Substitutions in a minibinder against MobC

The target is the plasmid mobilization relaxosome protein MobC from Bacillota.

Target sequence: MAENRKRPHRVIIHLNDKELNSLNEKVQQTGYKREGYIRLLIAGYEPPSKPKKDFYDMIKQLRMIGNNLNQLCIIANKTGNIDYHKMRYALDDLHKNIVQIRTDVLLPRKAVDDGNN

Starting binder sequence: MTGRELLRRILEDTAELIRRAAAMNPNADLSDLRRIVDELLDELSRPEPDDRTVVDKLRELGAATDALRGY

Folding the sequences together gives this model.
């Protein structure tokens, strides 16, 4: 039965509930099958987990910035010129959001100049 | 602060955010975003920025940030 198996050796381990739950969470986060995840650990590799929350937060904020700026260019395109006074209020609001990002994500940068928090 | 100065400040902060995001995930390709932001900052630094160029690049930036939905 096991003669033609690529991996003929079996190891049995006993896990408490906390250990089993931790393993299952890590396996789920990597997308590997349980045995595959364990074999990667044995080989000394750290299987990739989700990118840090801060990276996804940064991507979300970049998309928000891009959306807001694109909406502003639609307004400017309708008038044929950039009306910086009309854009000023939207830019102020966007800048406040970016200042908040800086305090939450971009540390240890020095304090934000003129944040108007 | 004028609206143009505020836009420049926002783009400078955006460039820094791009740099930090790339450092956190080296596999993320953010080079188009950085190029567009740098081109915008360069245009806005000129004595007479061309409004159509700024608008076109802001639209291009919007498209590039929308492409990030794959991350």
């Amino acid at each position: 039965m096991a003669e033609n198996r690529k991996r003929p050796h079996r190891v049995i381990i006993h896990l408490n509930d906390k250990e089993l739950n931790s393993l299952n969470e890590k396996v789920q986060q990597t997308g590997y099958k349980r045995e595959g995840y364990i074999r990667l650990l044995i080989a000394g590799y750290e299987p990739p987990s989700k990118p840090k929350k801060d990276f996804y937060d940064m991507i979300k904020q970049l998309r928000m910035i891009g959306n807001n700026l694109n909406q502003l260019c639609i307004i400017a395109n309708k008038t044929g010129n950039i009306d910086y006074h009309k854009m000023r209020y939207a830019l102020d609001d966007l800048h406040k959001n970016i200042v908040q990002i800086r305090t939450d994500v971009l540390l240890p940068r020095k304090a934000v100049d003129d944040g108007n928090n | 602060m004028t609206g143009r100065e505020l836009l420049r400040r926002i783009l400078e902060d955006t460039a820094e955010l791009i740099r930090r995001a790339a450092a956190m995930n080296p596999n993320a390709d953010l080079s188009d975003l950085r190029r567009i932001v740098d081109e915008l900052l360069d245009e806005l630094s000129r004595p007479e920025p061309d409004d159509r160029t700024v608008v076109d690049k802001l639209r291009e930036l919007g498209a590039a940030t929308d492409a990030l939905r794959g991350y």

All structures and binding outcomes given here are computer predictions, and none has been measured.

Predicted affinity for the binder mutant R4→K/L6→F goes down. In helix 1 of the parent sequence, R4 rests against target Y84, and L6 against target L91, D92 and H95. The mutant cannot be placed reliably on MobC, so its contacts are unknown. Lysine keeps the charge but lacks the flat guanidinium group that may suit a tyrosine ring.

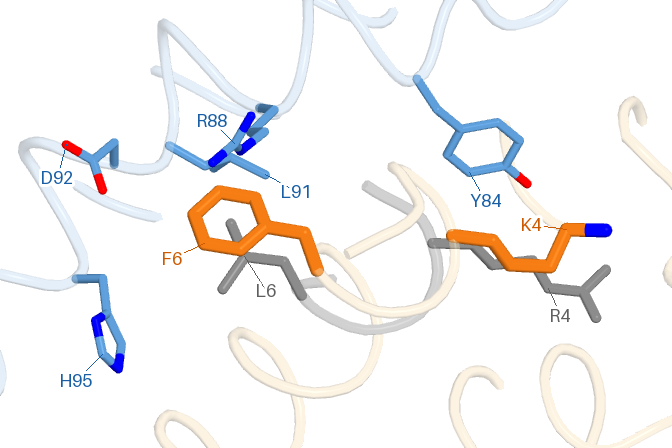
R4→K/L6→F beside target Y84, L91, D92 and H95, with old side chains gray, new ones orange and target residues blue. The close-ups each come from a single predicted structure, whose polar contacts are dashed; a bond that most other predictions lack is treated as absent in the text.

With L33→A/R69→F installed, the binder is expected to be far inferior. In the parent sequence, L33 in helix 2 only grazes target L62, and R69 in helix 3 only grazes target R63. No dependable complex emerges, and these marginal contacts do not explain so large a loss.

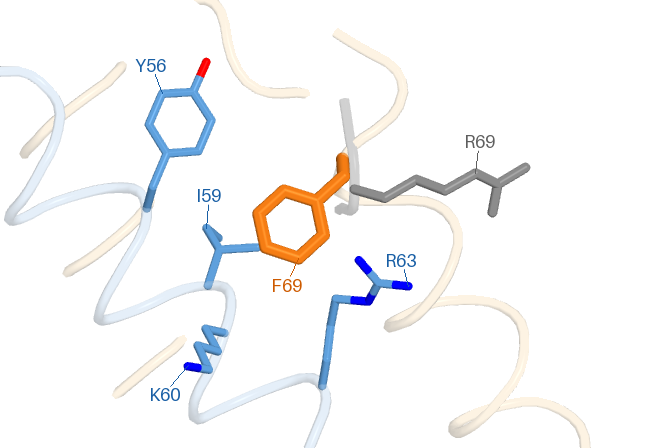
R69→F beside target Y56, I59, K60 and R63.

With L6→F/R59→W in place, the binder is predicted to underperform the parent sequence. Aromatic rings replace the leucine lying on target L91, D92 and H95 and the helix 3 arginine lying on target C73. Either ring could crowd the interface, although the mutant's placement is too uncertain to show this.

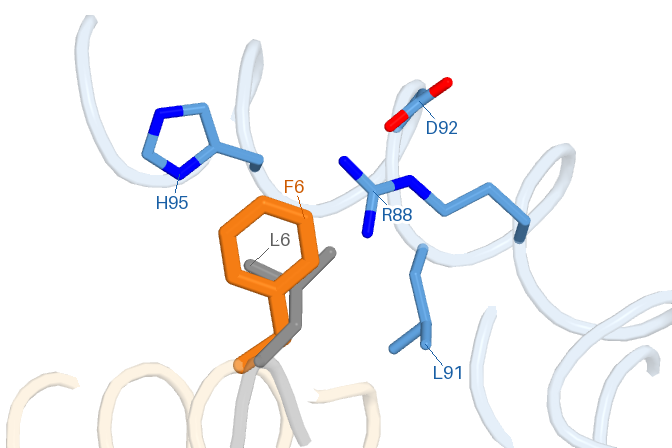
L6→F beside target R88, L91, D92 and H95.

Computed affinity for L6→F/Y71→W falls sharply. Binder Y71, the C-terminal residue, originally leans on target F55, and the new contacts are unresolved. Every mutant containing F6 loses ground, which suggests that leucine fits better there, but a second substitution is present each time.

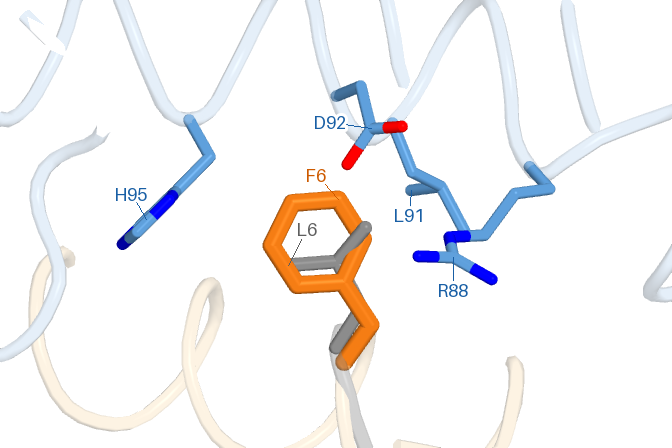
L6→F overlaid on the parent pose, near target R88, L91, D92 and H95.

With M24→A/V55→I installed, the model predicts a superior binder. In helix 1, A24 keeps methionine's contact with target F55 while giving up D54 and M58. In helix 3, I55 retains target N77 and I82 and exchanges C73 for G80. Binder L17 also trades target I101 for Q61. The extra carbon of isoleucine may fill space against the target loop, though neither substitution is tested alone. Both enter the parent sequence.

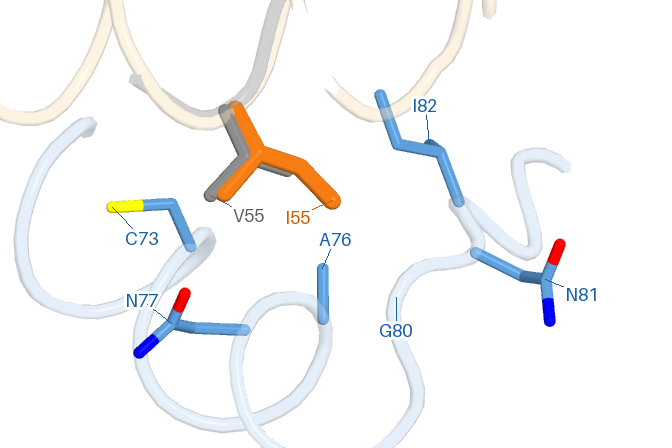
V55→I beside target C73, N77, G80 and I82.

With I18→Y/R20→L in place, the binder is predicted to fall far short of the new parent sequence. In helix 1, I18 contacts target L62, while R20 lies along target M58 and L106 and hydrogen bonds to the L106 backbone. The mutant has no well-defined binding mode. A leucine side chain cannot make that bond, and tyrosine may be too large beside target L62.

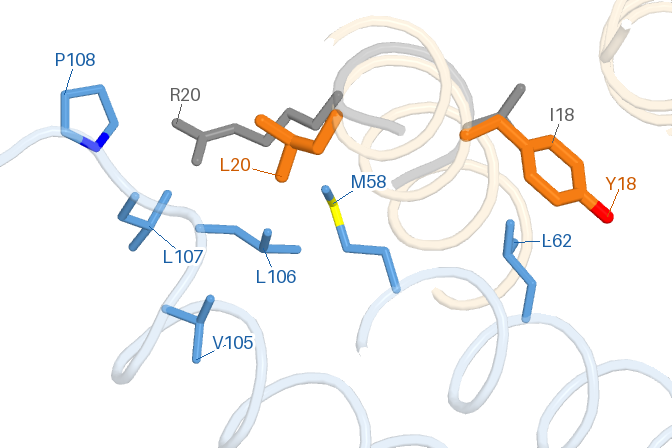
I18→Y/R20→L overlaid on the parent pose, near target M58, L62 and L106.

Predicted affinity for R9→G/D51→Y drops steeply. Binder R9 only brushes target H95, but D51 in helix 3 sits against target N81 and I82 and hydrogen bonds to the I82 backbone. No reliable structure is obtained. Tyrosine may disrupt this close polar fit, and glycine may loosen helix 1.

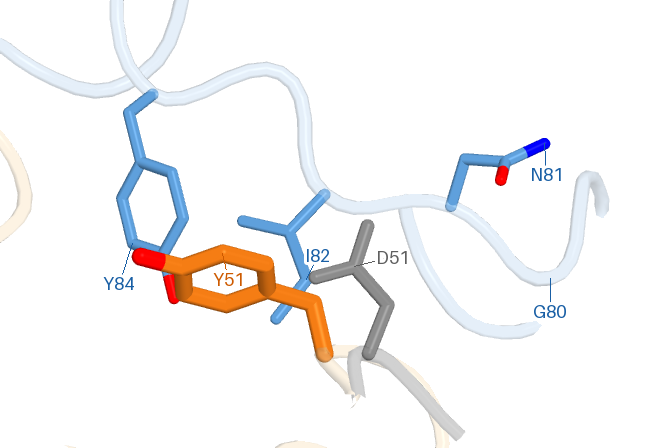
D51→Y overlaid on the parent pose, near target G80, N81, I82 and Y84.

The I10→V/T14→A mutant is expected to be a better binder. In helix 1, V10 keeps target L94, H95 and I98 and exchanges L91 for L69. A14 settles against target I65, whereas threonine only skimmed L62 and I65. Elsewhere, binder R52 gains hydrogen bonds to the side chain and backbone of target N77, and binder D13 loses its salt bridge to target R102. Together, the smaller side chains may let the helix sit more snugly on this hydrophobic surface. Both are carried forward.

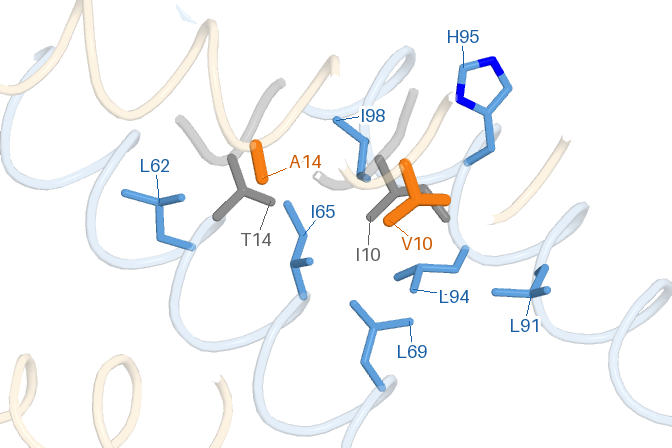
I10→V/T14→A beside target I65, L69, L91, L94, H95 and I98.

With D13→E/R52→E in place, the binder is modelled as trailing the parent sequence by a wide margin. E13 still touches target I98 but lacks the hydrogen bond that D13 makes to target H95. E52 loses both bonds to target N77 and finds no lasting partner. Binder R59 switches from packing against N77 to hydrogen bonding with it, while V10 loses target L69 and I55 loses target G80. The missing hydrogen bonds plausibly contribute to the decline.

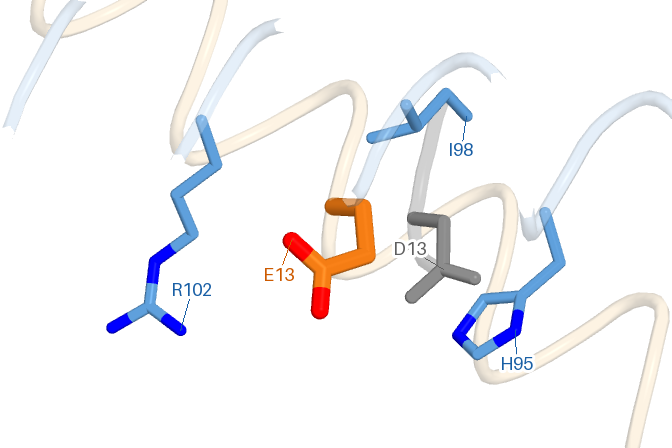
D13→E beside target H95, I98 and R102.

Computed affinity for L11→Y goes down greatly. Binder L11, in helix 1, makes only glancing contact with target L69, and the mutant cannot be positioned with confidence. This single substitution suggests that a large, polar-tipped ring fits poorly here, either at the interface or between the binder's own helices.

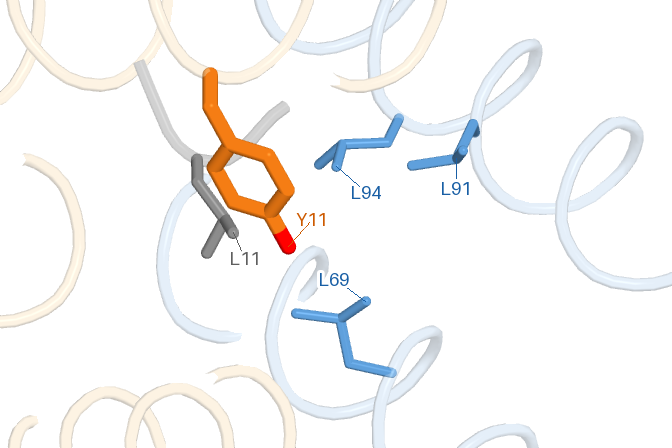
L11→Y beside target L69, L91 and L94.

With L17→G installed, the binder is predicted to be much poorer. L17 projects from helix 1 onto target M58, Q61 and L62, and no convincing complex forms without it. Glycine removes the whole hydrophobic side chain and also tends to destabilize helices, so both effects may be involved.

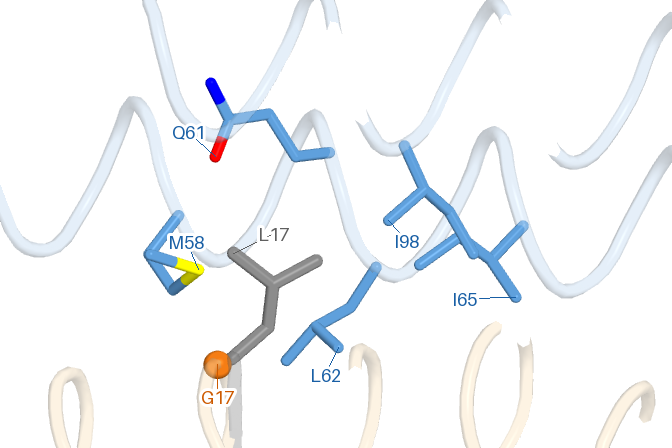
L17→G beside target M58, Q61 and L62.

Carrying A14→L/T53→V, the binder is expected to underperform the parent sequence heavily. L14 meets target I65 as alanine does, and binder position 53 in helix 3 has no persistent target contact in either form. Binder V10 loses target L69, R52 loses its bond to the target N77 backbone, and R20 moves from target M58 to L106. These scattered shifts are consistent with leucine wedging the helices apart, although an effect of V53 is not excluded.

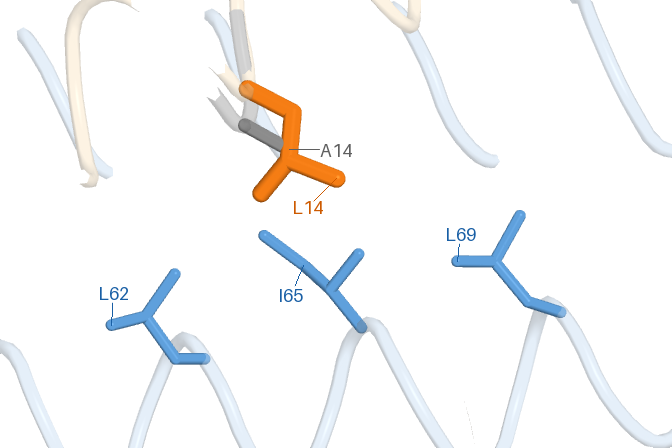
A14→L beside target L62, I65 and L69.

Predicted affinity for N27→E goes up. This binder loop residue moves from faint contact with target Q29 to equally faint contact with the target loop at P47, P48 and S49. Binder R59 gains a hydrogen bond to target N77, and I55 loses contact with target N81. The glutamate shows no salt bridge, and the contacts do not clearly account for the gain. E27 joins the parent sequence.

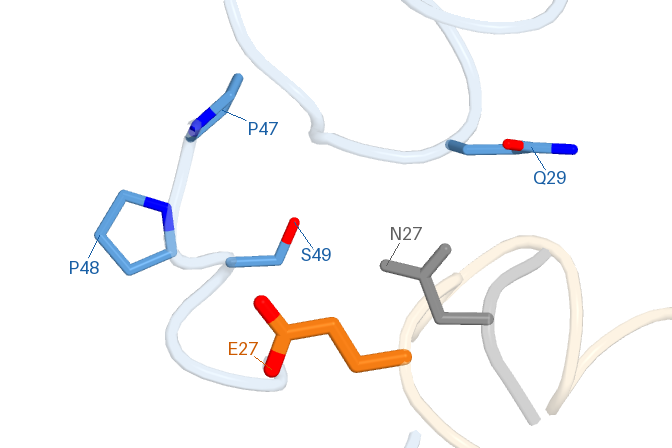
N27→E beside target Q29, P47, P48 and S49.

With A14→T/D51→L installed, the model predicts a far weaker binder. Restoring threonine leaves position 14 only skimming target L62 and I65. L51 lies against target I82 and Y84 but gives up N81 and the hydrogen bond to the I82 backbone. Binder V10 loses target L69, V54 loses target I82, and L6 shifts from target R88 to H95. The result fits a preference for alanine at 14, aspartate at 51, or both.

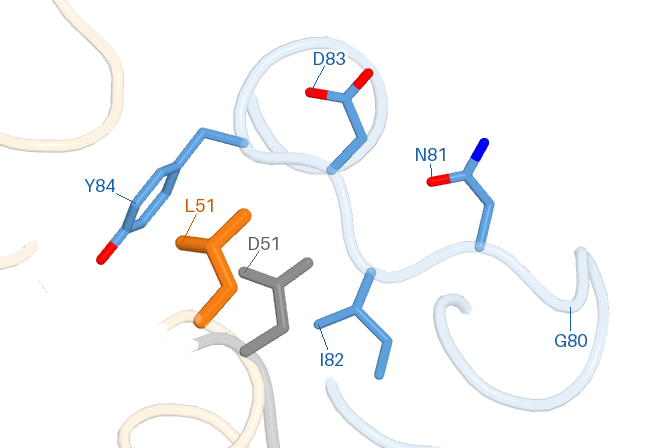
D51→L beside target N81, I82 and Y84.

With L30→F in place, predicted binding falls far below that of the parent sequence. L30 belongs to a binder loop and just reaches target I59. The mutant's binding mode is unresolved, and this slight contact offers little explanation, though the ring might disturb the binder's own packing.

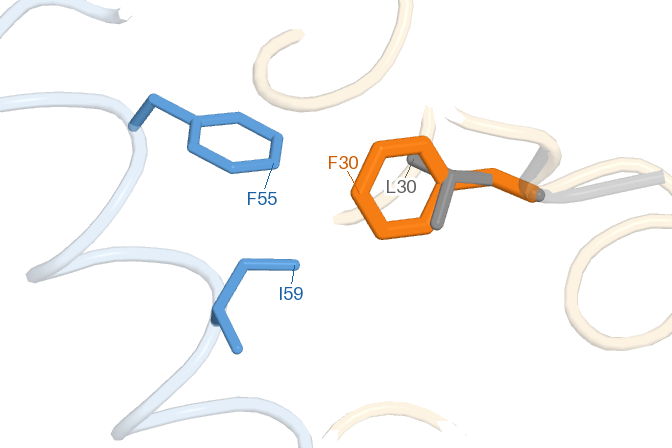
L30→F overlaid on the parent pose, near target F55 and I59.

Computed affinity for G62→L/L68→E declines steeply. In helix 3, G62 passes lightly over target G66 and N70, while L68 nestles among target I59, L62 and R63. The new contacts cannot be assigned. Leucine may find too little room at 62, and glutamate would bring a charge into a largely hydrophobic patch.

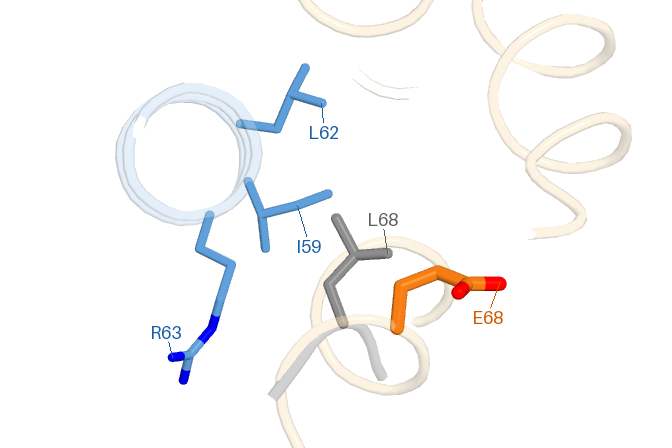
L68→E overlaid on the parent pose, near target I59, L62 and R63.

The R4→F/T65→Y mutant is expected to be a greatly inferior binder. In the parent sequence, R4 contacts target Y84, and T65 in helix 3 lies on target L62 and G66. No trustworthy arrangement is found for the mutant. A target glycine allows close helix packing that tyrosine could obstruct, but the loss of R4 may matter too.

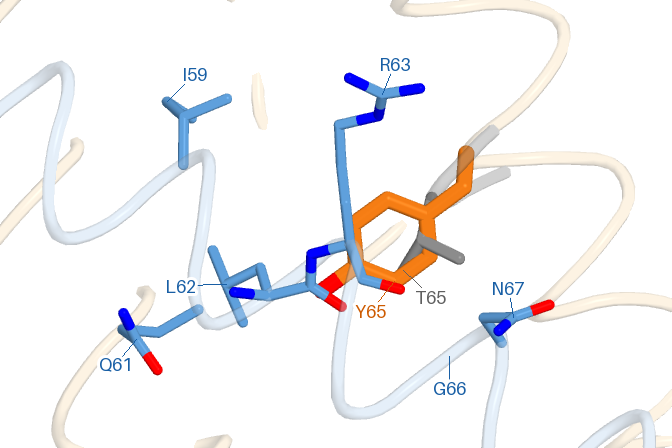
T65→Y overlaid on the parent pose, near target L62, R63 and G66.

With G62→S in place, the binder is predicted to lag far behind the parent sequence. Serine makes fuller contact with target N70 than glycine does, yet binder V10 loses target L69 and A14 loses target I65. Even a small side chain opposite target G66 and N70 appears to disturb the seating of helix 1, which agrees with the result for the mutant containing G62→L.

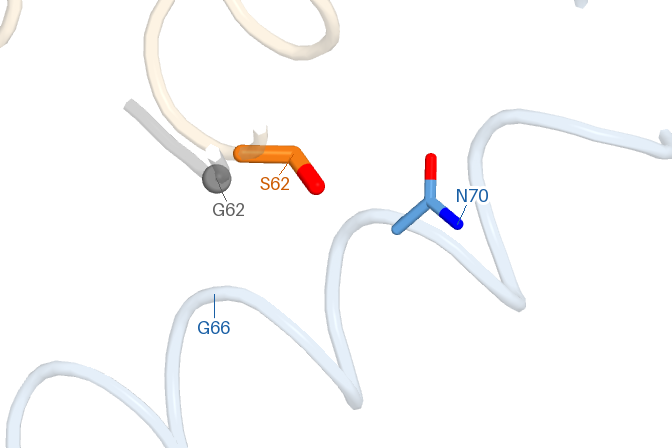
G62→S beside target G66 and N70.

Predicted affinity for L17→V/A23→T goes down sharply. V17 keeps target M58 and L62 and adds L106, while binder position 23, also in helix 1, has no stable target contact before or after. The contacts do not explain the loss. Both new residues are β-branched and may weaken the helix.

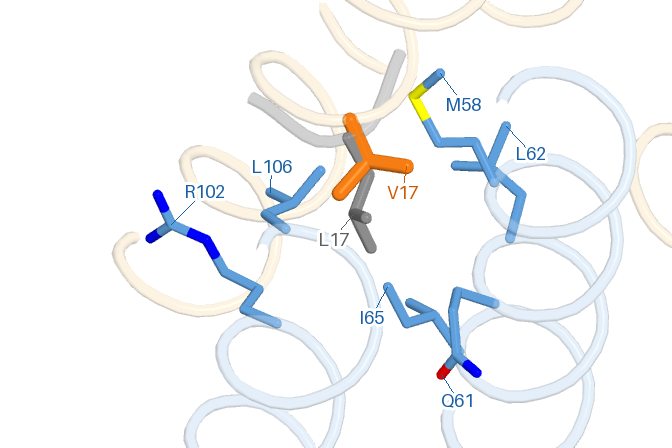
L17→V beside target M58, L62 and L106.

The best design in the series carries I10→V/T14→A/M24→A/N27→E/V55→I. It is predicted to bind far better than the starting sequence, and its interface is modelled with confidence.

Final binder sequence: MTGRELLRRVLEDAAELIRRAAAANPEADLSDLRRIVDELLDELSRPEPDDRTVIDKLRELGAATDALRGY

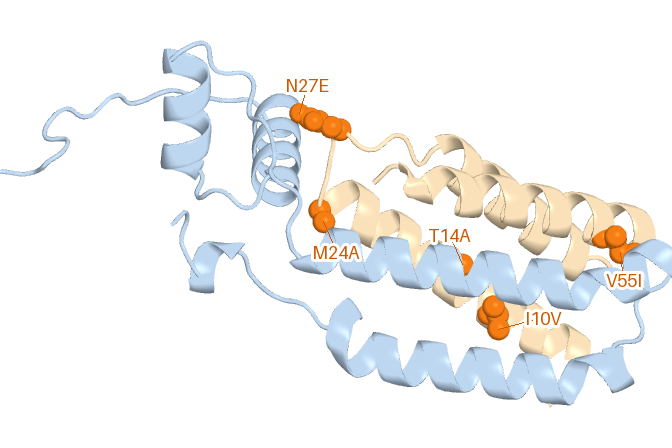
The final complex, with MobC pale blue, the binder pale orange and side chains that differ from the start as orange spheres.

The predictions favor a binder that lays two helices closely against the hydrophobic helical face of MobC. On helix 1, medium-sized aliphatic residues carry much of the contact: L6 and L7 on target L91, V10 on target L69, L94, H95 and I98, L17 on target M58 and L62, and I18 on target L62. On helix 3, I55 meets the target loop at G80 and I82, L58 covers target L69 and C73, and L68 covers target I59, L62 and R63. Binder A21, A24, N25, A28 and Y71 surround target F55. Small residues are preferred where the helices appear to approach closely, most clearly G62 and probably A14 and T65.

Polar side chains complete the favored interface. Binder D51 hydrogen bonds to the target I82 backbone, R59 bonds to target N77, and D13 again forms a salt bridge with target R102 in the final model. Glutamate is preferred to asparagine at binder position 27, for reasons that remain unclear. Single substitutions in the binder argue against tyrosine at 11, glycine at 17, phenylalanine at 30 and serine at 62. With less certainty, because the substitutions come in pairs, the predictions also favor keeping D51, leaving position 68 uncharged and avoiding new aromatic bulk along the contact face.